Changing a nanobody's side chains against a BolA family regulator

The target is a BolA family transcriptional regulator from Gammaproteobacteria.

Target sequence: MDPQQIEAILNDNLPLSFVKADGDGSHFQVIAVGDCFDGVSRIKKQKMIYGPLQEHISSGALHALTIKTFTEAQWQKDKKLMFPDLG

Starting nanobody, numbered sequentially along the chain: QVQLQESGGGLVQAGDSLRLSCAASGRTSSIDTMGWFRQAPGKEREFVAASGFNTFYADSVKGRFTISRNNAKNTVYLQMNSLKPEDTAVYYCVASETIFFNGPDIPELYPYWGQGTQVTVSS

All structures, and all verdicts on whether a change helps, harms or preserves binding, come from computation rather than measurement.

What happens when the nanobody has valine in place of Phe53 in CDR2, with methionine for Phe101 and serine for Asn102 in CDR3?

Result: Predicted affinity falls sharply, and no reliable complex emerges. Phe53 lay against the target's Tyr50, and Asn102 against its His63. Phe101 touched both, plus the target's Ile57, Ala64 and Leu65. Losing two aromatic rings may leave this largely hydrophobic patch poorly covered.

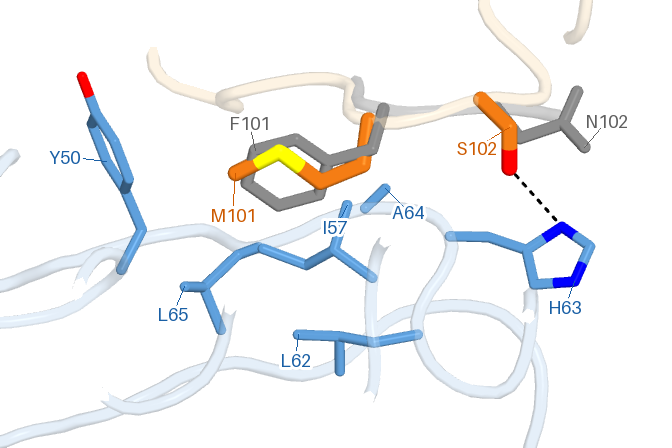
Methionine for Phe101 and serine for Asn102 near the target's Tyr50 and His63, with old side chains gray, new ones orange and target residues blue. Each close-up shows one of several predicted models, with close polar atoms joined by dashes; the discussion ignores those that don't recur across predictions.

What about isoleucine in place of Thr98, leucine for Phe100 and tyrosine for Asn102, all in CDR3?

Result: Predicted affinity holds about level. Ile98 gives up a hydrogen bond to the target's Thr66, and Leu100 only grazes the Ala64 that Phe100 rested on. Tyr102 reaches the target's Ile57 and Gly60, hydrogen-bonding to the former's backbone. Gains and losses may cancel, and the starting design remains the running best.

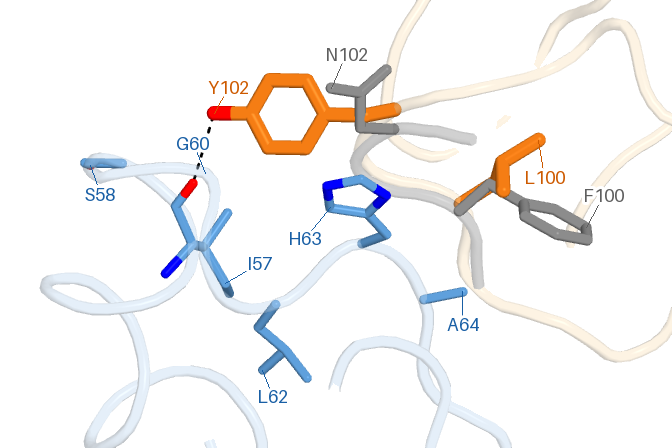
Tyrosine for Asn102 and leucine for Phe100 near the target's Ile57, His63 and Ala64.

How does glutamine in place of Asn102 fare alone?

Result: It outperforms the starting design in silico and becomes the running best. Gln102 keeps the backbone pairing with the target's His63, adding a second hydrogen bond to that residue and another to the Gly60 backbone. One extra carbon probably brings the amide within reach of this target loop.

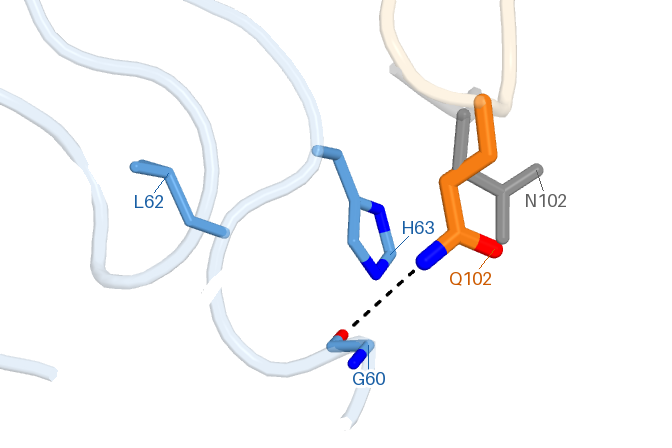
Glutamine for Asn102 beside the target's Gly60 and His63.

What follows from tyrosine in place of Ser30 in CDR1, leucine for Phe101 and phenylalanine for Gln102?

Result: The variant underperforms the running best badly in silico, with no dependable binding arrangement. Ser30 made a backbone hydrogen bond to the target's Arg42. Phenylalanine cannot reproduce Gln102's side-chain hydrogen bonds, and leucine offers less surface than Phe101, so several causes are plausible.

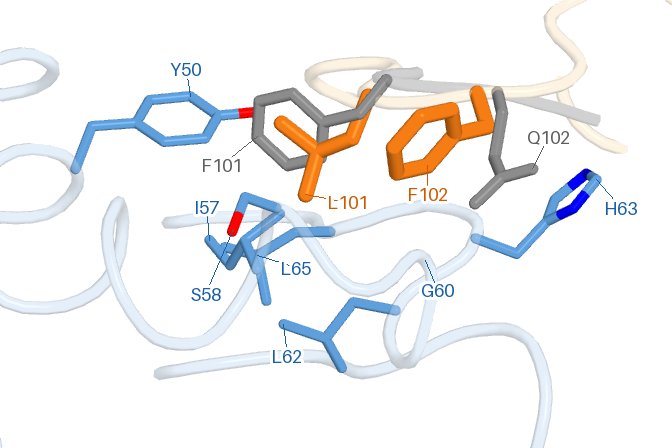
Leucine for Phe101 and phenylalanine for Gln102 near the target's Ile57 and His63.

What if CDR3 takes tyrosine in place of Phe100, serine for Gly103 and lysine for Leu109?

Result: Predicted affinity rises, and all three changes are carried forward. Tyr100 rests on the target's Ala64 as before, while Ser103 finds no lasting partner. Lys109 keeps leucine's contact with the target's His27 and adds a salt bridge to its Asp24. That charge pair may explain the gain, which comes despite Gln102 losing its bond to Gly60, but lysine is not tested alone.

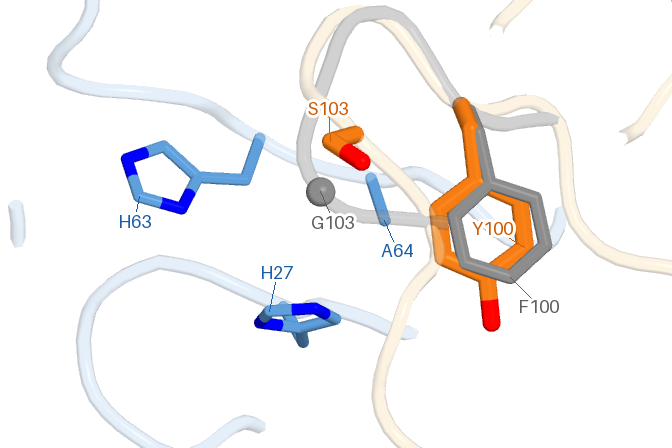
Tyrosine for Phe100 and serine for Gly103 near the target's His27 and Ala64.

How do aspartate in place of Tyr100, glycine for Phe101 and methionine for Gln102 compare?

Result: They are computed to be highly unfavorable, and the model cannot place the nanobody with confidence. The original residues covered the target's His63, Ala64 and Leu65. Removing both rings and introducing a charge probably strips away much of that packing.

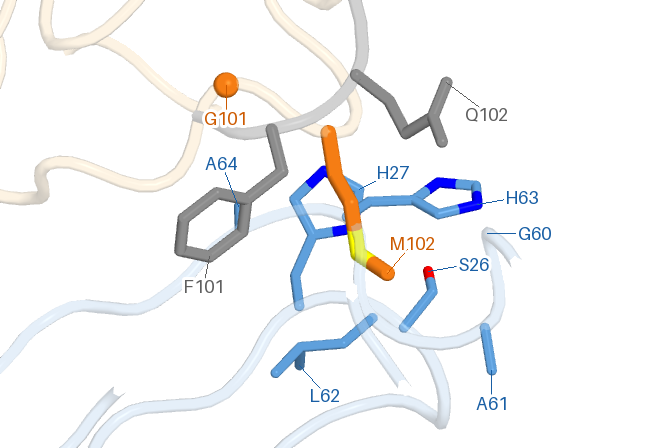
Methionine for Gln102 and glycine for Phe101, overlaid on the earlier design's pose near the target's His63 and Ala64.

What comes of leucine in place of Thr98, asparagine for Phe101 and proline for Gln102?

Result: Predicted affinity drops steeply, with no trustworthy complex. Leucine lacks Thr98's hydroxyl for the target's Thr66, and asparagine is small and polar for Phe101's site. Proline has no backbone NH, which could disturb the pairing with the target's His63.

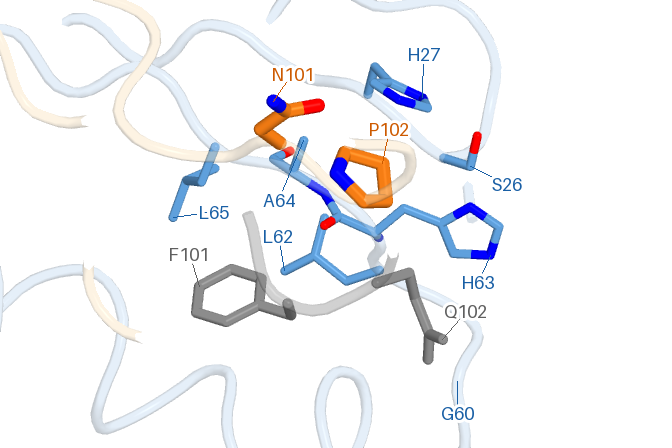
Asparagine for Phe101 and proline for Gln102, overlaid on the earlier design's pose near the target's His63 and Leu65.

What is the effect of threonine in place of Ile99 in CDR3, phenylalanine for Tyr100 and aspartate for Phe101?

Result: The variant falls far behind in silico and has no settled pose. Ile99 leaned on the target's Gln46 and paired backbones with its Leu65. Phe100 was tolerated earlier, so suspicion rests on the other two changes, especially a charge beside the target's Ile57 and Leu65.

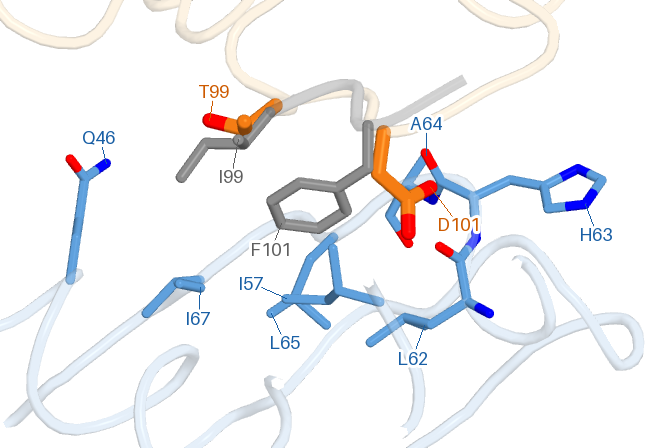
Aspartate for Phe101 and threonine for Ile99, overlaid on the earlier design's pose near the target's Gln46 and Leu65.

What does glycine in place of Asp32 do in CDR1?

Result: This single change is computed to be strongly unfavorable, leaving no credible complex. Asp32 formed a salt bridge with the target's Arg42 and a hydrogen bond with its Gln46. Glycine can do neither and may also loosen the loop, suggesting that the carboxylate anchors CDR1 to the target's helix.

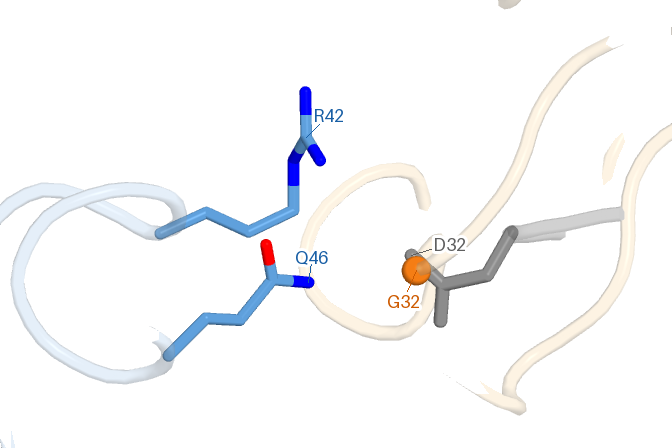
Glycine for Asp32 facing the target's Arg42 and Gln46.

And isoleucine in place of Phe53, valine for Ile99 and tyrosine for Phe101?

Result: Predicted affinity falls a long way. Ile53 loses the target's Tyr50, and the shorter Val99 loses its Gln46. Tyr101 touches the target's Tyr50, Ile57 and His63 but no longer Leu62, Ala64 or Leu65. Ser103 gains contacts, apparently too little to offset the thinner packing.

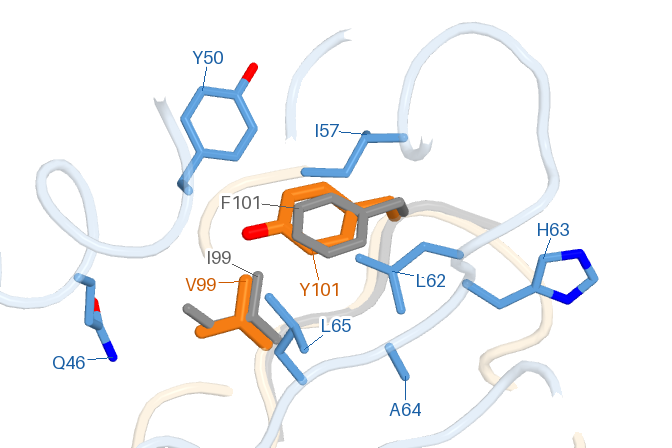
Tyrosine for Phe101 and valine for Ile99 near the target's Gln46, Tyr50 and Leu65.

How does glycine in place of Ser29 perform in CDR1?

Result: Predicted affinity is essentially unchanged, and the running best keeps serine. Both residues hydrogen-bond to the target's Arg42 through their backbone, which probably makes the side chain dispensable.

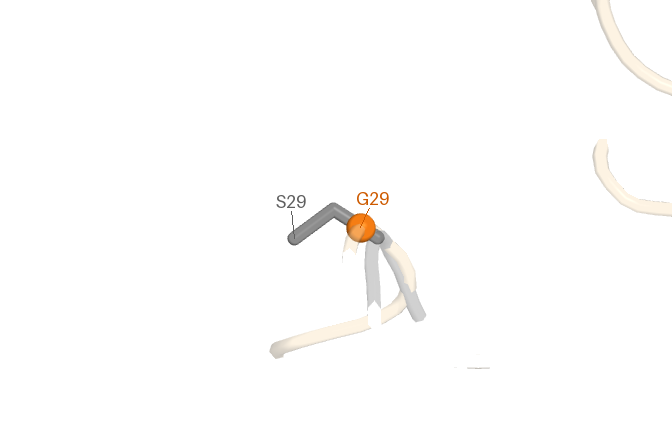
Glycine for Ser29, with no target residue close enough to be drawn.

What about tryptophan in place of Ser29, with isoleucine for Phe101 and serine for Ile106 in CDR3?

Result: The variant underperforms heavily in silico, and its placement is uncertain. Ile106 only brushed the target's His27. Tryptophan might crowd the approach to the target's Arg42, or branched isoleucine might fit poorly where Phe101's flat ring lay.

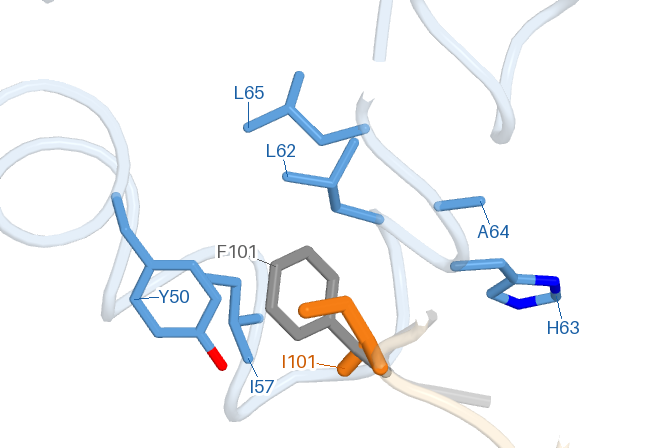
Isoleucine for Phe101 near the target's Tyr50, Ile57 and Leu65.

What happens with alanine in place of Ser29, aspartate for Ser30 and leucine for Phe53?

Result: The combination is computed to be favorable and becomes the running best. Ala29 and Asp30 keep their backbone bonds to the target's Arg42, and Asp30 adds a salt bridge to it. Leu53 still lies against the target's Tyr50, while Ser103 now hydrogen-bonds to its His63. A second carboxylate at the arginine is a plausible source of the gain, though no variant isolates it.

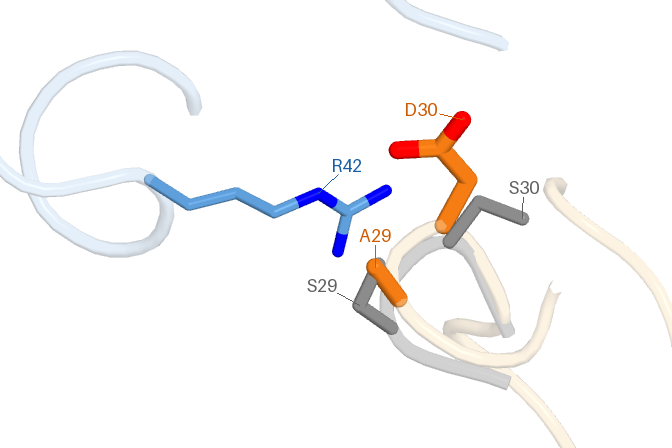
Aspartate for Ser30 and alanine for Ser29 beside the target's Arg42.

How does alanine in place of Thr98 compare?

Result: It is computed to be about neutral and is not kept. Thr98 packed against the target's Ala64 and hydrogen-bonded to its Thr66, whereas alanine only skims that strand. As with isoleucine earlier, the hydrogen bond appears expendable.

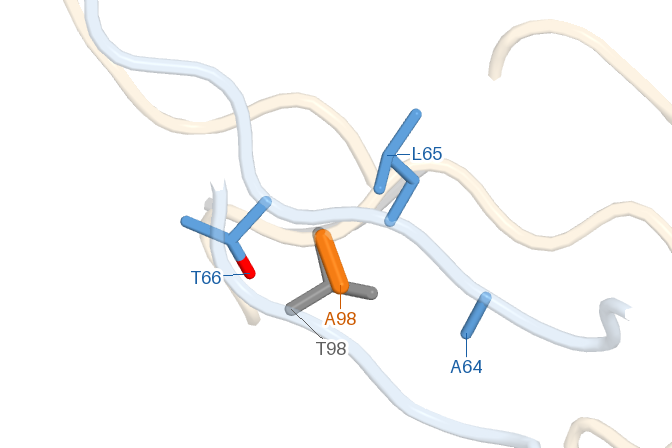
Alanine for Thr98 along the target's Ala64, Leu65 and Thr66.

What does asparagine in place of Tyr100 bring?

Result: Predicted affinity falls. The ring covered the target's Ala64, which asparagine hardly reaches, and Ser103 stops packing against the target's His63. A small polar amide seems a poor cover for alanine's methyl group.

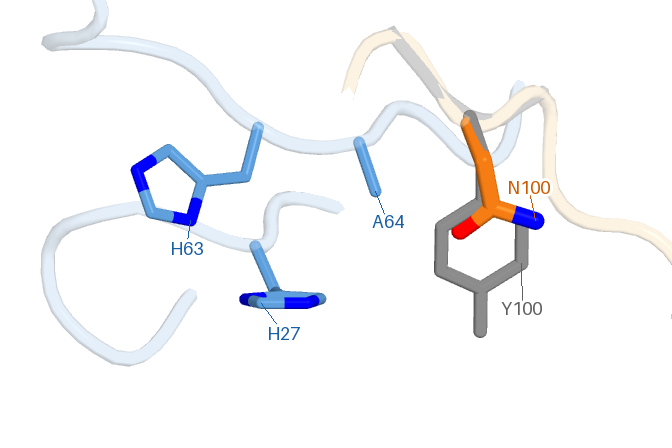
Asparagine for Tyr100 near the target's His63 and Ala64.

What if CDR3 has histidine in place of Glu97, serine for Phe101 and proline for Gln102?

Result: The changes are computed to be very unfavorable, yielding no convincing complex. Glu97 formed a salt bridge with the target's Lys68. Its charge disappears along with Phe101's ring and the Gln102 amide that bonded to the target's Gly60 and His63, so no single cause can be assigned.

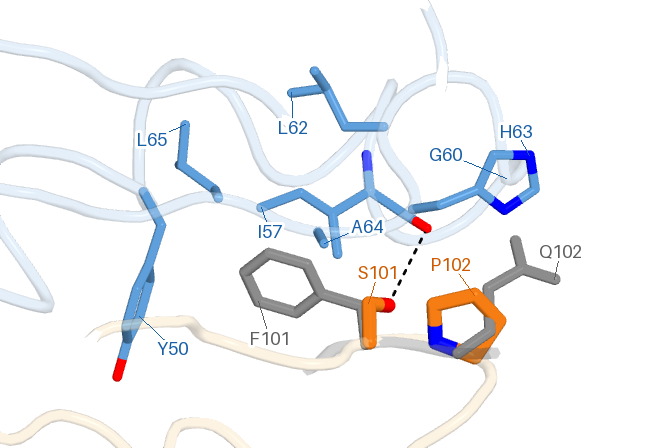
Serine for Phe101 and proline for Gln102 near the target's Tyr50, Gly60 and His63.

What follows from threonine in place of Asp30 and lysine for Ile31 in CDR1, with leucine for Phe101?

Result: Predicted affinity declines sharply. Thr30 loses both links to the target's Arg42. Ile31 had grazed that arginine, and Lys31 instead touches the target's Ile43, bringing a positive charge nearby. Leu101 retains the target's Ile57 and His63 and gains Leu62, but loses Tyr50, Ala64 and Leu65. Both the charged and hydrophobic patches appear weakened.

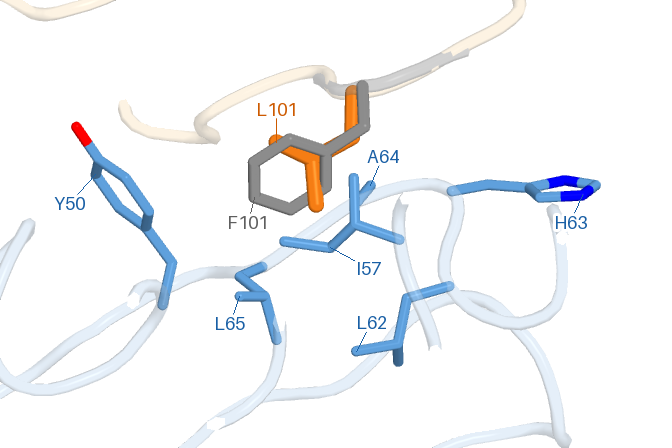
Leucine for Phe101 near the target's Tyr50, Ile57 and Leu65.

How does aspartate in place of Tyr100 fare alone?

Result: It underperforms by a wide margin in silico, with no reliable pose. The ring over the target's Ala64 gives way to a carboxylate. The loss exceeds that with similarly sized asparagine, suggesting that negative charge is an added burden here.

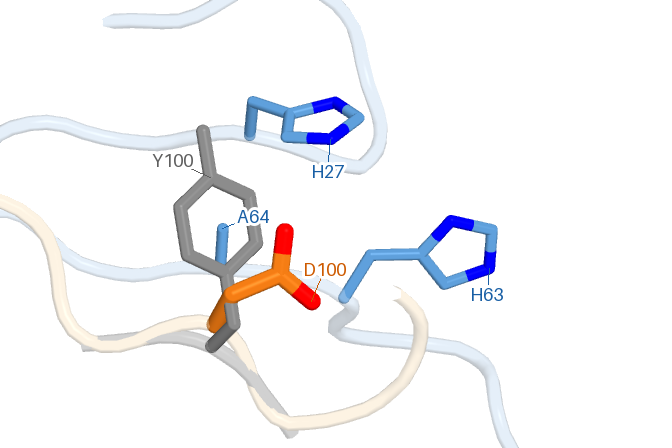
Aspartate for Tyr100 near the target's His27, His63 and Ala64.

The best design overall carries Ala29, Asp30, Leu53, Tyr100, Gln102, Ser103 and Lys109. It far outperforms the starting nanobody in silico, and its interface is predicted with confidence.

Final sequence: QVQLQESGGGLVQAGDSLRLSCAASGRTADIDTMGWFRQAPGKEREFVAASGLNTFYADSVKGRFTISRNNAKNTVYLQMNSLKPEDTAVYYCVASETIYFQSPDIPEKYPYWGQGTQVTVSS

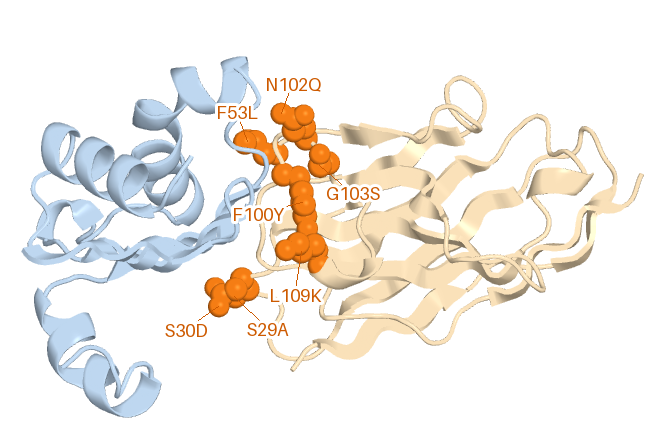
The whole final complex, with the target pale blue, the nanobody pale orange and side chains that differ from the start as orange spheres.

What does this target want from a binder? The predictions favor a CDR3 that pairs backbones with the target's His63 and Leu65 and covers the neighboring hydrophobic surface. The nanobody's Phe101 is central: every variant replacing it does far worse, though always alongside other changes. Ile99 and either leucine or phenylalanine at position 53 extend that packing over the target's Gln46 and Tyr50. Position 100 is best served by a ring over the target's Ala64, and position 102 by glutamine reaching the target's Gly60 and His63.

Around this core, the predictions favor complementary charges: the nanobody's Asp32 and probably Asp30 at the target's Arg42, Lys109 at its Asp24, and Glu97 at its Lys68. Nanobody positions 29 and 98 tolerate small side chains. The computed outcomes argue against removing the Asp32 carboxylate, placing asparagine or aspartate at position 100, or giving up Phe101.